# Designing a nanobody against ComFB

The target is late competence development protein ComFB.

Target sequence: MVTLKNYMEEVVFNLIDSVLNDIDMCKCELCIKDIAALALNSLPPKYIVSEKGELYSKVNSLRSQFEVDVISAITKAAVLVKKTPRHK

Starting nanobody, numbered sequentially along the chain: QVQLQESGGGLVQPGGSLRLSCAASGSTSSIIEMGWYRQVPGKERELVATIAISGYKLFADSARGRFTISRGNAKNTVYLQMNNLKPEDTAVYYCWSDSADSYGDGTWGQGTQVTVSS

Co-folded model of the target and the binder:
């Protein structure tokens, strides 16, 4: 059994709480997911194929520049969501 | 429309220290991240350290434990404190910034030379 997934989702969700920690904004589930969606849509996808949960390419996909790009995408998305939150 | 000005580079002996400064001017209120990259001739520019407006800091493995990054009180100045410098740290160090309303790779300073040699 092989699975196809976008590893960028894992990267974004692993970093989002740390990146947003000291930003003064709403951190409800809707706002967090809006931020994640905007960030993911602005980042190149990293599709990987895994076999029964093997992690062959996961560990090697993070480079320092790659992580800077993810942090920037999350931060830019947070600025947008802070200005126009969708909750009432 | 952000301009970056580096200072603090120079010649230092192995084991020594330098403090790099970068002052941003222009449209600084939209800056979301600042940091430092370096480039050795013939190689690609590489990350050294960044700091986001959230306070989140990122270091390259080569810098971790020896370098620190901070922002000035006005939040448009970034400092890189480099300790225990080694000859392999010799490079041109570039200040970098990114803004919430920017498209592309952000803004670069002109660079400051750091030379570590006995």
């Amino acid at each position: 059994m092989v699975t196809l997934k976008n590893y960028m989702e894992e990267v974004v969700f692993n970093l989002i709480d740390s990146v947003l920690n000291d930003i003064d904004m709403c951190k409800c589930e809707l706002c967090i997911k809006d931020i994640a969606a905007l960030a993911l849509n602005s980042l190149p996808p990293k599709y990987i194929v895994s076999e029964k949960g093997e992690l062959y390419s996961k560990v090697n996909s993070l480079r320092s520049q790659f992580e800077v790009d993810v942090i920037s995408a999350i931060t830019k998305a947070a600025v947008l969501v802070k200005k126009t939150p969708r909750h009432k | 429309q952000v301009q970056l000005q580096e200072s603090g580079g120079g010649l230092v002996q192995p084991g020594g220290s330098l403090r790099l400064s970068c002052a941003a001017s222009g449209s600084t209120s939209s800056i979301i991240e600042m940091g430092w990259y370096r480039q050795v001739p013939g190689k690609e520019r590489e990350l050294v350290a960044t700091i986001a407006i959230s306070g989140y800091k990122l270091f390259a493995d080569s810098a971790r434990g020896r370098f620190t990054i901070s922002r000035g009180n006005a939040k448009n100045t970034v400092y890189l404190q480099m300790n225990n410098l080694k000859p392999e740290d010799t490079a041109v160090y570039y200040c970098w910034s990114d803004s919430a309303d920017s498209y592309g790779d952000g803004t670069w300073g002109q660079g400051t030379q750091v030379t570590v040699s006995s």

Every structure here, and every gain, loss or lack of change, is a computed estimate rather than a measurement.

## A100L

What happens when Ala100, in the binder's CDR3, grows into leucine?

Prediction: The mutation is beneficial and is carried forward. Alanine only grazes the target's Lys76 and Val79, whereas leucine packs against both, probably because it is long enough to reach valine and the hydrocarbon stem of lysine. Elsewhere in the binder, Ile32 gains contact with target Ser72, and Leu47 loses target Ser64.

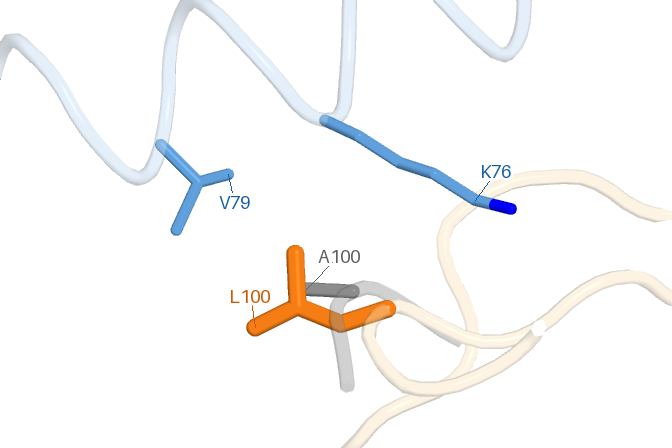
A100L beside target Lys76 and Val79, with the old side chain gray, the new one orange and target residues blue. Each close-up shows one of several predicted models, with close polar atoms joined by dashes; some don't hold up in repeat predictions, and the text doesn't count them.

## I32H

How does histidine fare in place of Ile32, in CDR1?

Prediction: It is far inferior by the score to the best design so far. Isoleucine rests against the target's Ser72, Thr75 and Lys76, while the histidine candidate cannot be placed reliably. A flat, polar ring may be a poor substitute for a branched hydrocarbon here.

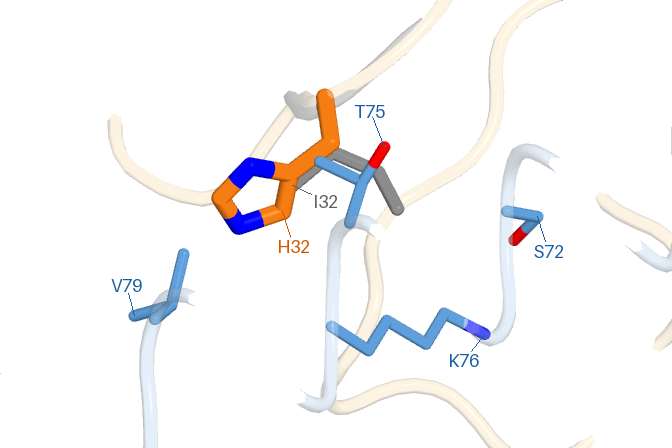
I32H overlaid on the earlier pose, with target Ser72, Thr75, Lys76 and Val79.

## E33A

What if the neighboring Glu33 is trimmed to alanine?

Prediction: The effect is roughly neutral, and Glu33 stays. Glutamate merely brushes the target's Val68, Ile71 and Ser72, and alanine makes no consistent contact. The acid apparently contributes little on this largely nonpolar patch.

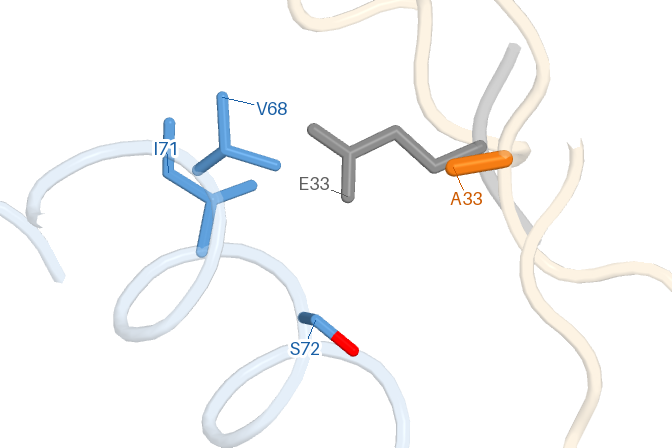
E33A near target Val68, Ile71 and Ser72.

## I32M

What does methionine do at CDR1 position 32?

Prediction: It greatly weakens modelled binding, so Ile32 remains. Isoleucine's packing on target Ser72, Thr75 and Lys76 gives way to an uncertain pose. Methionine is also nonpolar, but unbranched and flexible, which suggests that shape matters here.

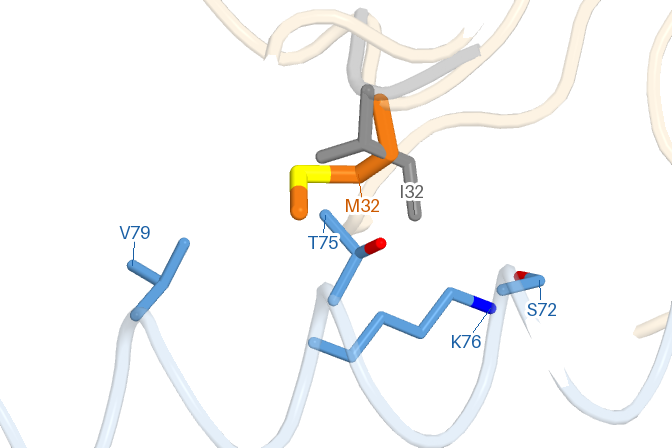
I32M overlaid on the earlier pose, with target Ser72, Thr75, Lys76 and Val79.

## I53T

In CDR2, what follows from exchanging Ile53 for threonine?

Prediction: The exchange is strongly deleterious and is dropped. Ile53 packs on the target's Thr75, and with threonine no dependable pose emerges. Threonine keeps the branching but is shorter and polar, so it may offer too little hydrocarbon surface.

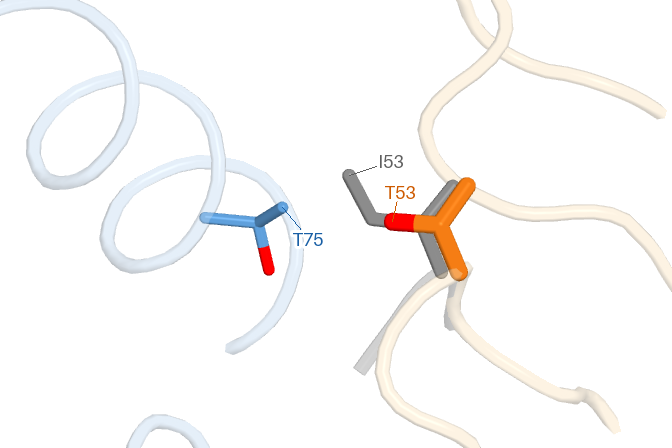
I53T overlaid on the earlier pose, with target Thr75.

## S54R

How does the design respond to arginine in place of Ser54, also in CDR2?

Prediction: Binding is expected to weaken sharply, and serine is kept. Ser54 hydrogen-bonds to the backbone of target Val19 and lies against Ile23. The arginine candidate has no trustworthy pose, perhaps because a long, charged side chain cannot fit so close to the target's main chain.

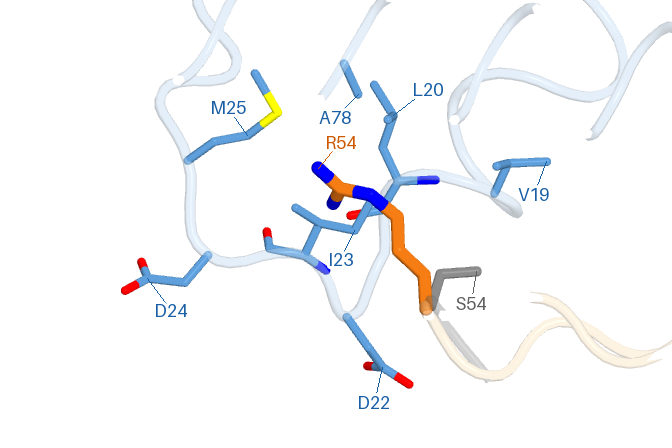
S54R overlaid on the earlier pose, with target residues including Val19, Asp22 and Ile23.

## A52G and S99N

What comes of pairing A52G in CDR2 with S99N in CDR3?

Prediction: The pair is far inferior by the score and is discarded. Ala52 lightly touches target Ile71 and Thr75, and Ser99 lightly touches Lys76; after the mutations, the pose is uncertain. Such faint contacts do not explain the loss. Glycine could loosen CDR2, but neither mutation is tested alone.

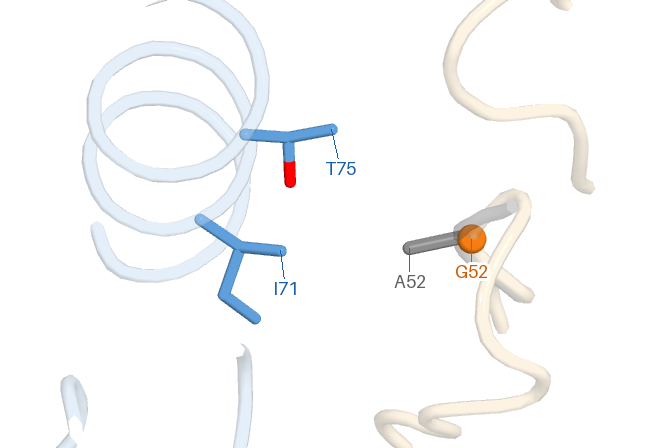
A52G overlaid on the earlier pose, with target Ile71 and Thr75.

## Y56F and Y103V

What if Tyr56 in CDR2 becomes phenylalanine while Tyr103 in CDR3 becomes valine?

Prediction: Together they are highly deleterious, and both tyrosines stay. Tyr56 packs against the target's Ser18, Val19 and Ile71, whereas Tyr103 has no lasting target contact. The candidate cannot be positioned with confidence. Either the hydroxyl at 56 or a loop-supporting role of Tyr103 could matter.

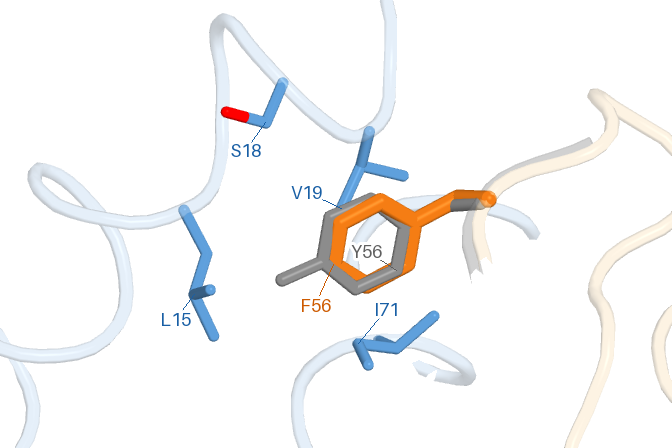
Y56F overlaid on the earlier pose, with target Leu15, Ser18, Val19 and Ile71.

## I32L and T50F

How do I32L in CDR1 and T50F in CDR2 perform together?

Prediction: They weaken computed binding and are not kept. Ile32 sits against target Ser72, Thr75 and Lys76, and Thr50 against Val68, but the new candidate's pose is unreliable. Leucine's shifted branch or phenylalanine's bulk might spoil the fit, and the two effects cannot be separated.

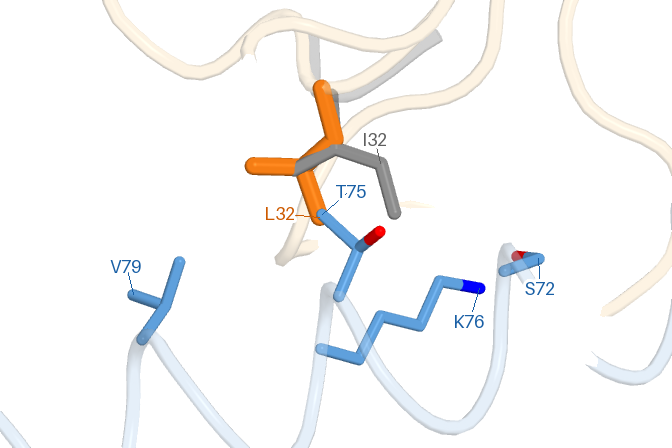
I32L near target Ser72, Thr75, Lys76 and Val79.

## E33Y and G55N

What is the effect of E33Y in CDR1 combined with G55N in CDR2?

Prediction: This candidate is superior by the score and becomes the best design so far. Tyr33 packs on the target's Val68, Ile71 and Ser72, which glutamate hardly reached. Asn55 just touches target Asp22, where glycine had no regular contact, and binder Ile32 loses target Ser72. A ring covering nonpolar surface is a plausible source of the gain, though Asn55 may contribute.

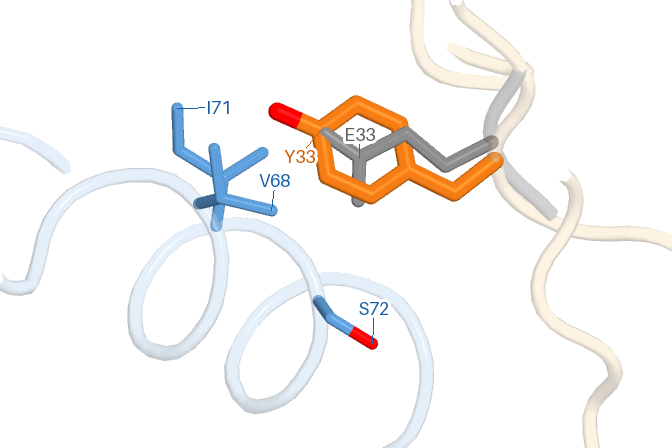
E33Y near target Val68, Ile71 and Ser72.

## Y33R and N55G

Suppose Tyr33 becomes arginine and Asn55 returns to glycine: what then?

Prediction: The combination is severely deleterious, so Tyr33 and Asn55 remain. Tyrosine's packing on target Val68, Ile71 and Ser72 and asparagine's faint touch on Asp22 give way to a doubtful pose. Earlier designs tolerate Gly55, making arginine the likelier cause: its long, positively charged side chain may suit this patch poorly.

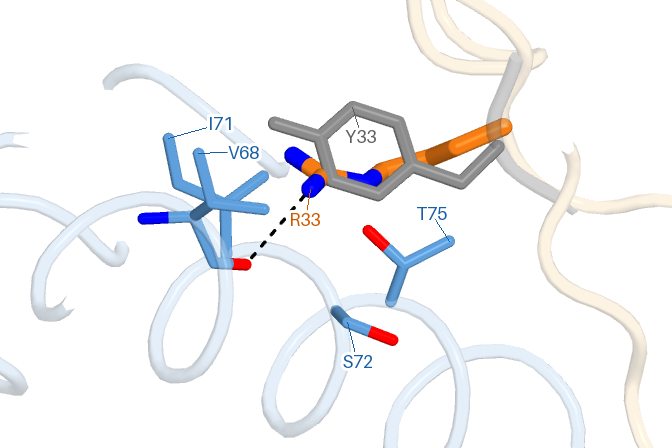
Y33R near target Val68, Ile71, Ser72 and Thr75.

## D98L

What does leucine do in place of Asp98, in CDR3?

Prediction: It greatly weakens modelled binding and is set aside. Asp98 makes a hydrogen bond to target Ser72 and a salt bridge with Lys76. Leucine can form neither, and no reliable pose is found. In this particular design, those polar links may help hold the binder in place.

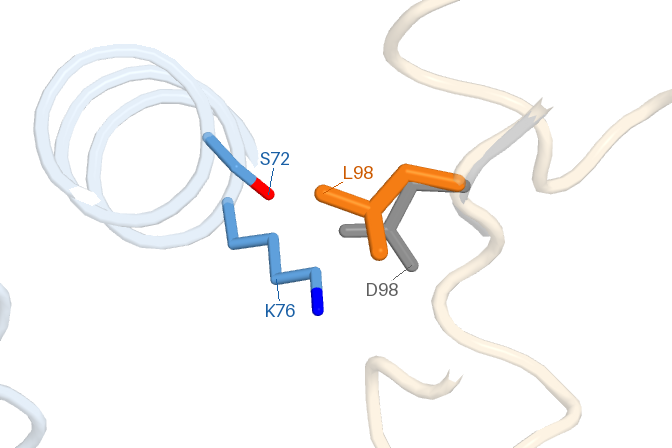
D98L overlaid on the earlier pose, with target Ser72 and Lys76.

## Y33H

How does histidine compare with tyrosine at CDR1 position 33?

Prediction: Histidine is beneficial and is carried forward. It retains packing on the target's Val68 and Ile71, and hydrogen-bonds to Ser72 where tyrosine only packed. Binder Ile32 and Thr50 also gain packing on target Ser72 and Val68, respectively. A compact ring with a polar nitrogen seems to match both the nonpolar residues and the serine hydroxyl.

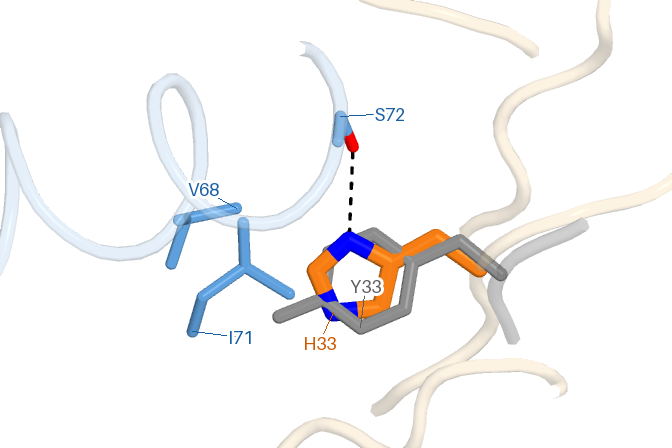
Y33H near target Val68, Ile71 and Ser72.

## I32Y

With His33 in place, what does tyrosine do at position 32?

Prediction: The candidate is far inferior by the score, and Ile32 stays. Tyrosine packs on the same target residues, Ser72, Thr75 and Lys76, but binder Asp98 loses its hydrogen bond and salt bridge. The large ring may disturb its neighbors. Gains elsewhere, from binder His33 to target Ser72 and binder Tyr37 to target Gln65, do not compensate.

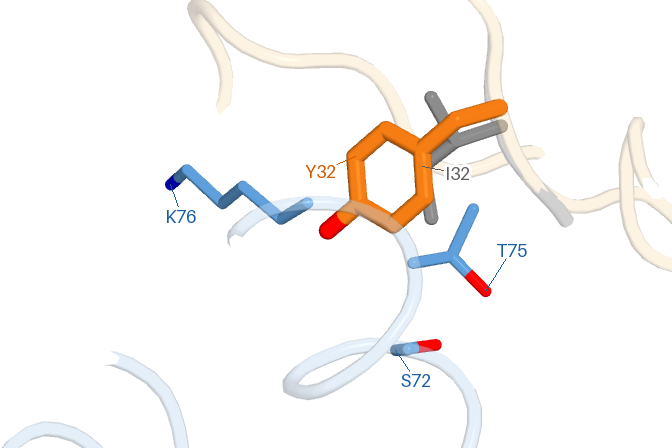
I32Y near target Ser72, Thr75 and Lys76.

## I53R

What happens with arginine at CDR2 position 53?

Prediction: The mutation is strongly deleterious and is dropped. Where isoleucine packs on target Thr75, arginine only skims Thr75 and Val79, although binder Tyr56 gains contact with target Leu15. Taken with I53T, this suggests a preference for a medium-sized nonpolar side chain.

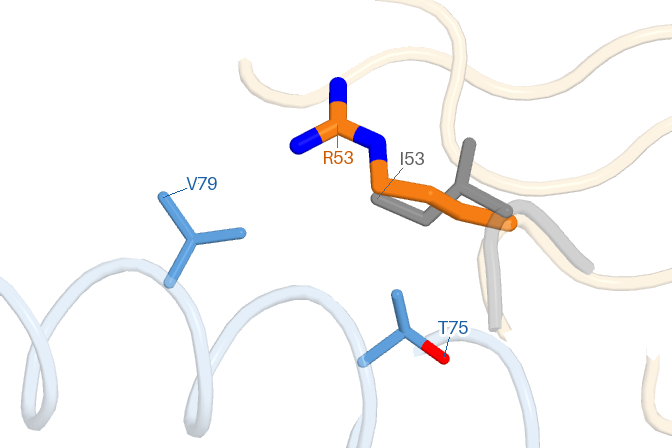
I53R near target Thr75 and Val79.

## L58I and D98L

How does the design fare with L58I in CDR2 and D98L in CDR3 together?

Prediction: The pair strengthens computed binding, and both mutations are kept. Ile58 packs on target Glu67, Val68 and Ile71, just as leucine does. Leu98 gives up the hydrogen bond and salt bridge and only grazes target Ser72. Binder Tyr37 gains a hydrogen bond and packing with target Gln65, and binder Ser54 gains packing on target Val19. Meanwhile, binder Ile32 and Tyr56 lose target Ser72 and Val19, respectively.

These contacts do not clearly explain the gain, and neither mutation can be credited alone. D98L is very costly in the earlier Tyr33 design, so its effect seems to depend on context. Perhaps His33, by bonding to target Ser72, makes Asp98 dispensable.

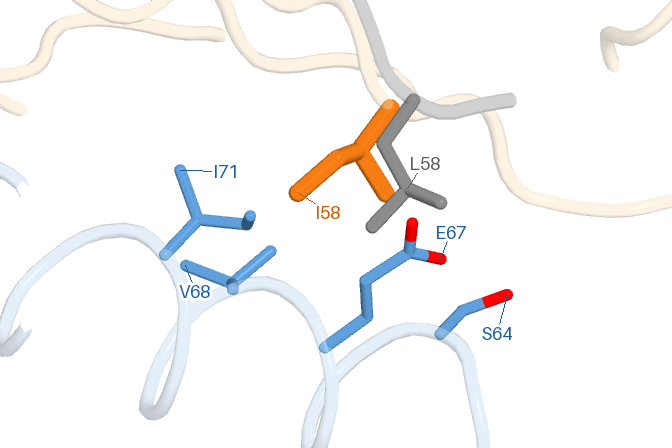
L58I near target Ser64, Glu67, Val68 and Ile71.

## I32W and S102D

What results from I32W in CDR1 together with S102D in CDR3?

Prediction: This candidate is far inferior by the score and is discarded. Like isoleucine, Trp32 packs on target Thr75 and Lys76, and it adds a hydrogen bond to the backbone of Ser72. Binder His33 and Ile58 gain packing on target Ser72 and Ser64, respectively. However, the hydrogen bond from Ser102's backbone to target Lys76 disappears, and Asp102 makes no stable contact. That loss or tryptophan's bulk could be responsible.

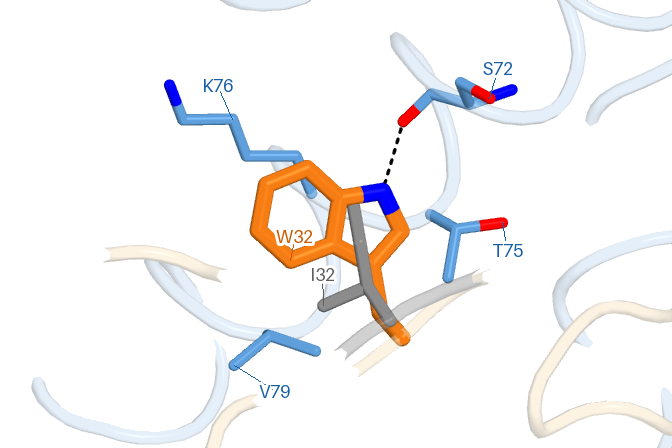
I32W near target Ser72, Thr75, Lys76 and Val79.

## What ComFB wants from a binder

The best design overall carries E33H, G55N, L58I, D98L and A100L relative to the start. It is far superior by the score, and its interface is predicted with confidence.

Final sequence: QVQLQESGGGLVQPGGSLRLSCAASGSTSSIIHMGWYRQVPGKERELVATIAISNYKIFADSARGRFTISRGNAKNTVYLQMNNLKPEDTAVYYCWSLSLDSYGDGTWGQGTQVTVSS

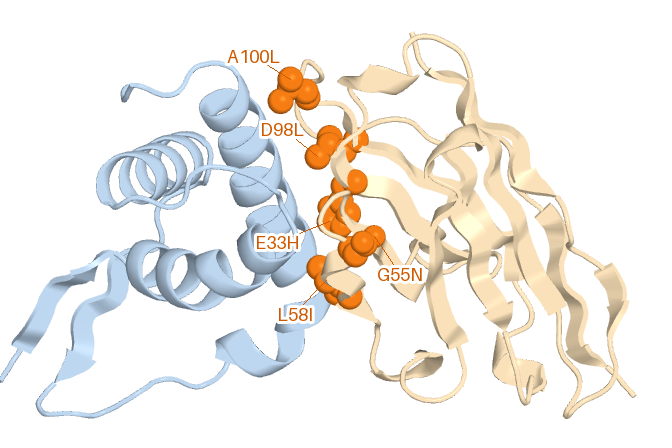
The final complex, with the target pale blue, the binder pale orange and side chains that differ from the start as orange spheres.

The predictions favor close nonpolar packing along the target helix running from Ser64 to Leu80. The binder's Leu47, Thr50, Ile58 and Trp96 gather around target Val68. Its Ile32 and Ile53 cover target Thr75, and Leu100 reaches target Lys76, Val79 and Leu80. Binder position 33 does best with histidine, a small ring that packs on target Val68 and Ile71 and hydrogen-bonds to Ser72.

Around this core, the models favor a small residue at binder position 54, against target Val19 and Ile23, and tyrosine at 56, against target Ser18 and Ile71. Hydrogen bonds join binder Tyr56 to target Glu67, framework Tyr37 to target Gln65, and the backbone of binder Ser102 to target Lys76. A salt bridge from position 98 appears optional only in some settings.

The predictions argue against replacing Ile32, since every candidate that does so loses ground. They also disfavor polar or charged residues at 53, arginine at 54, and probably arginine at 33.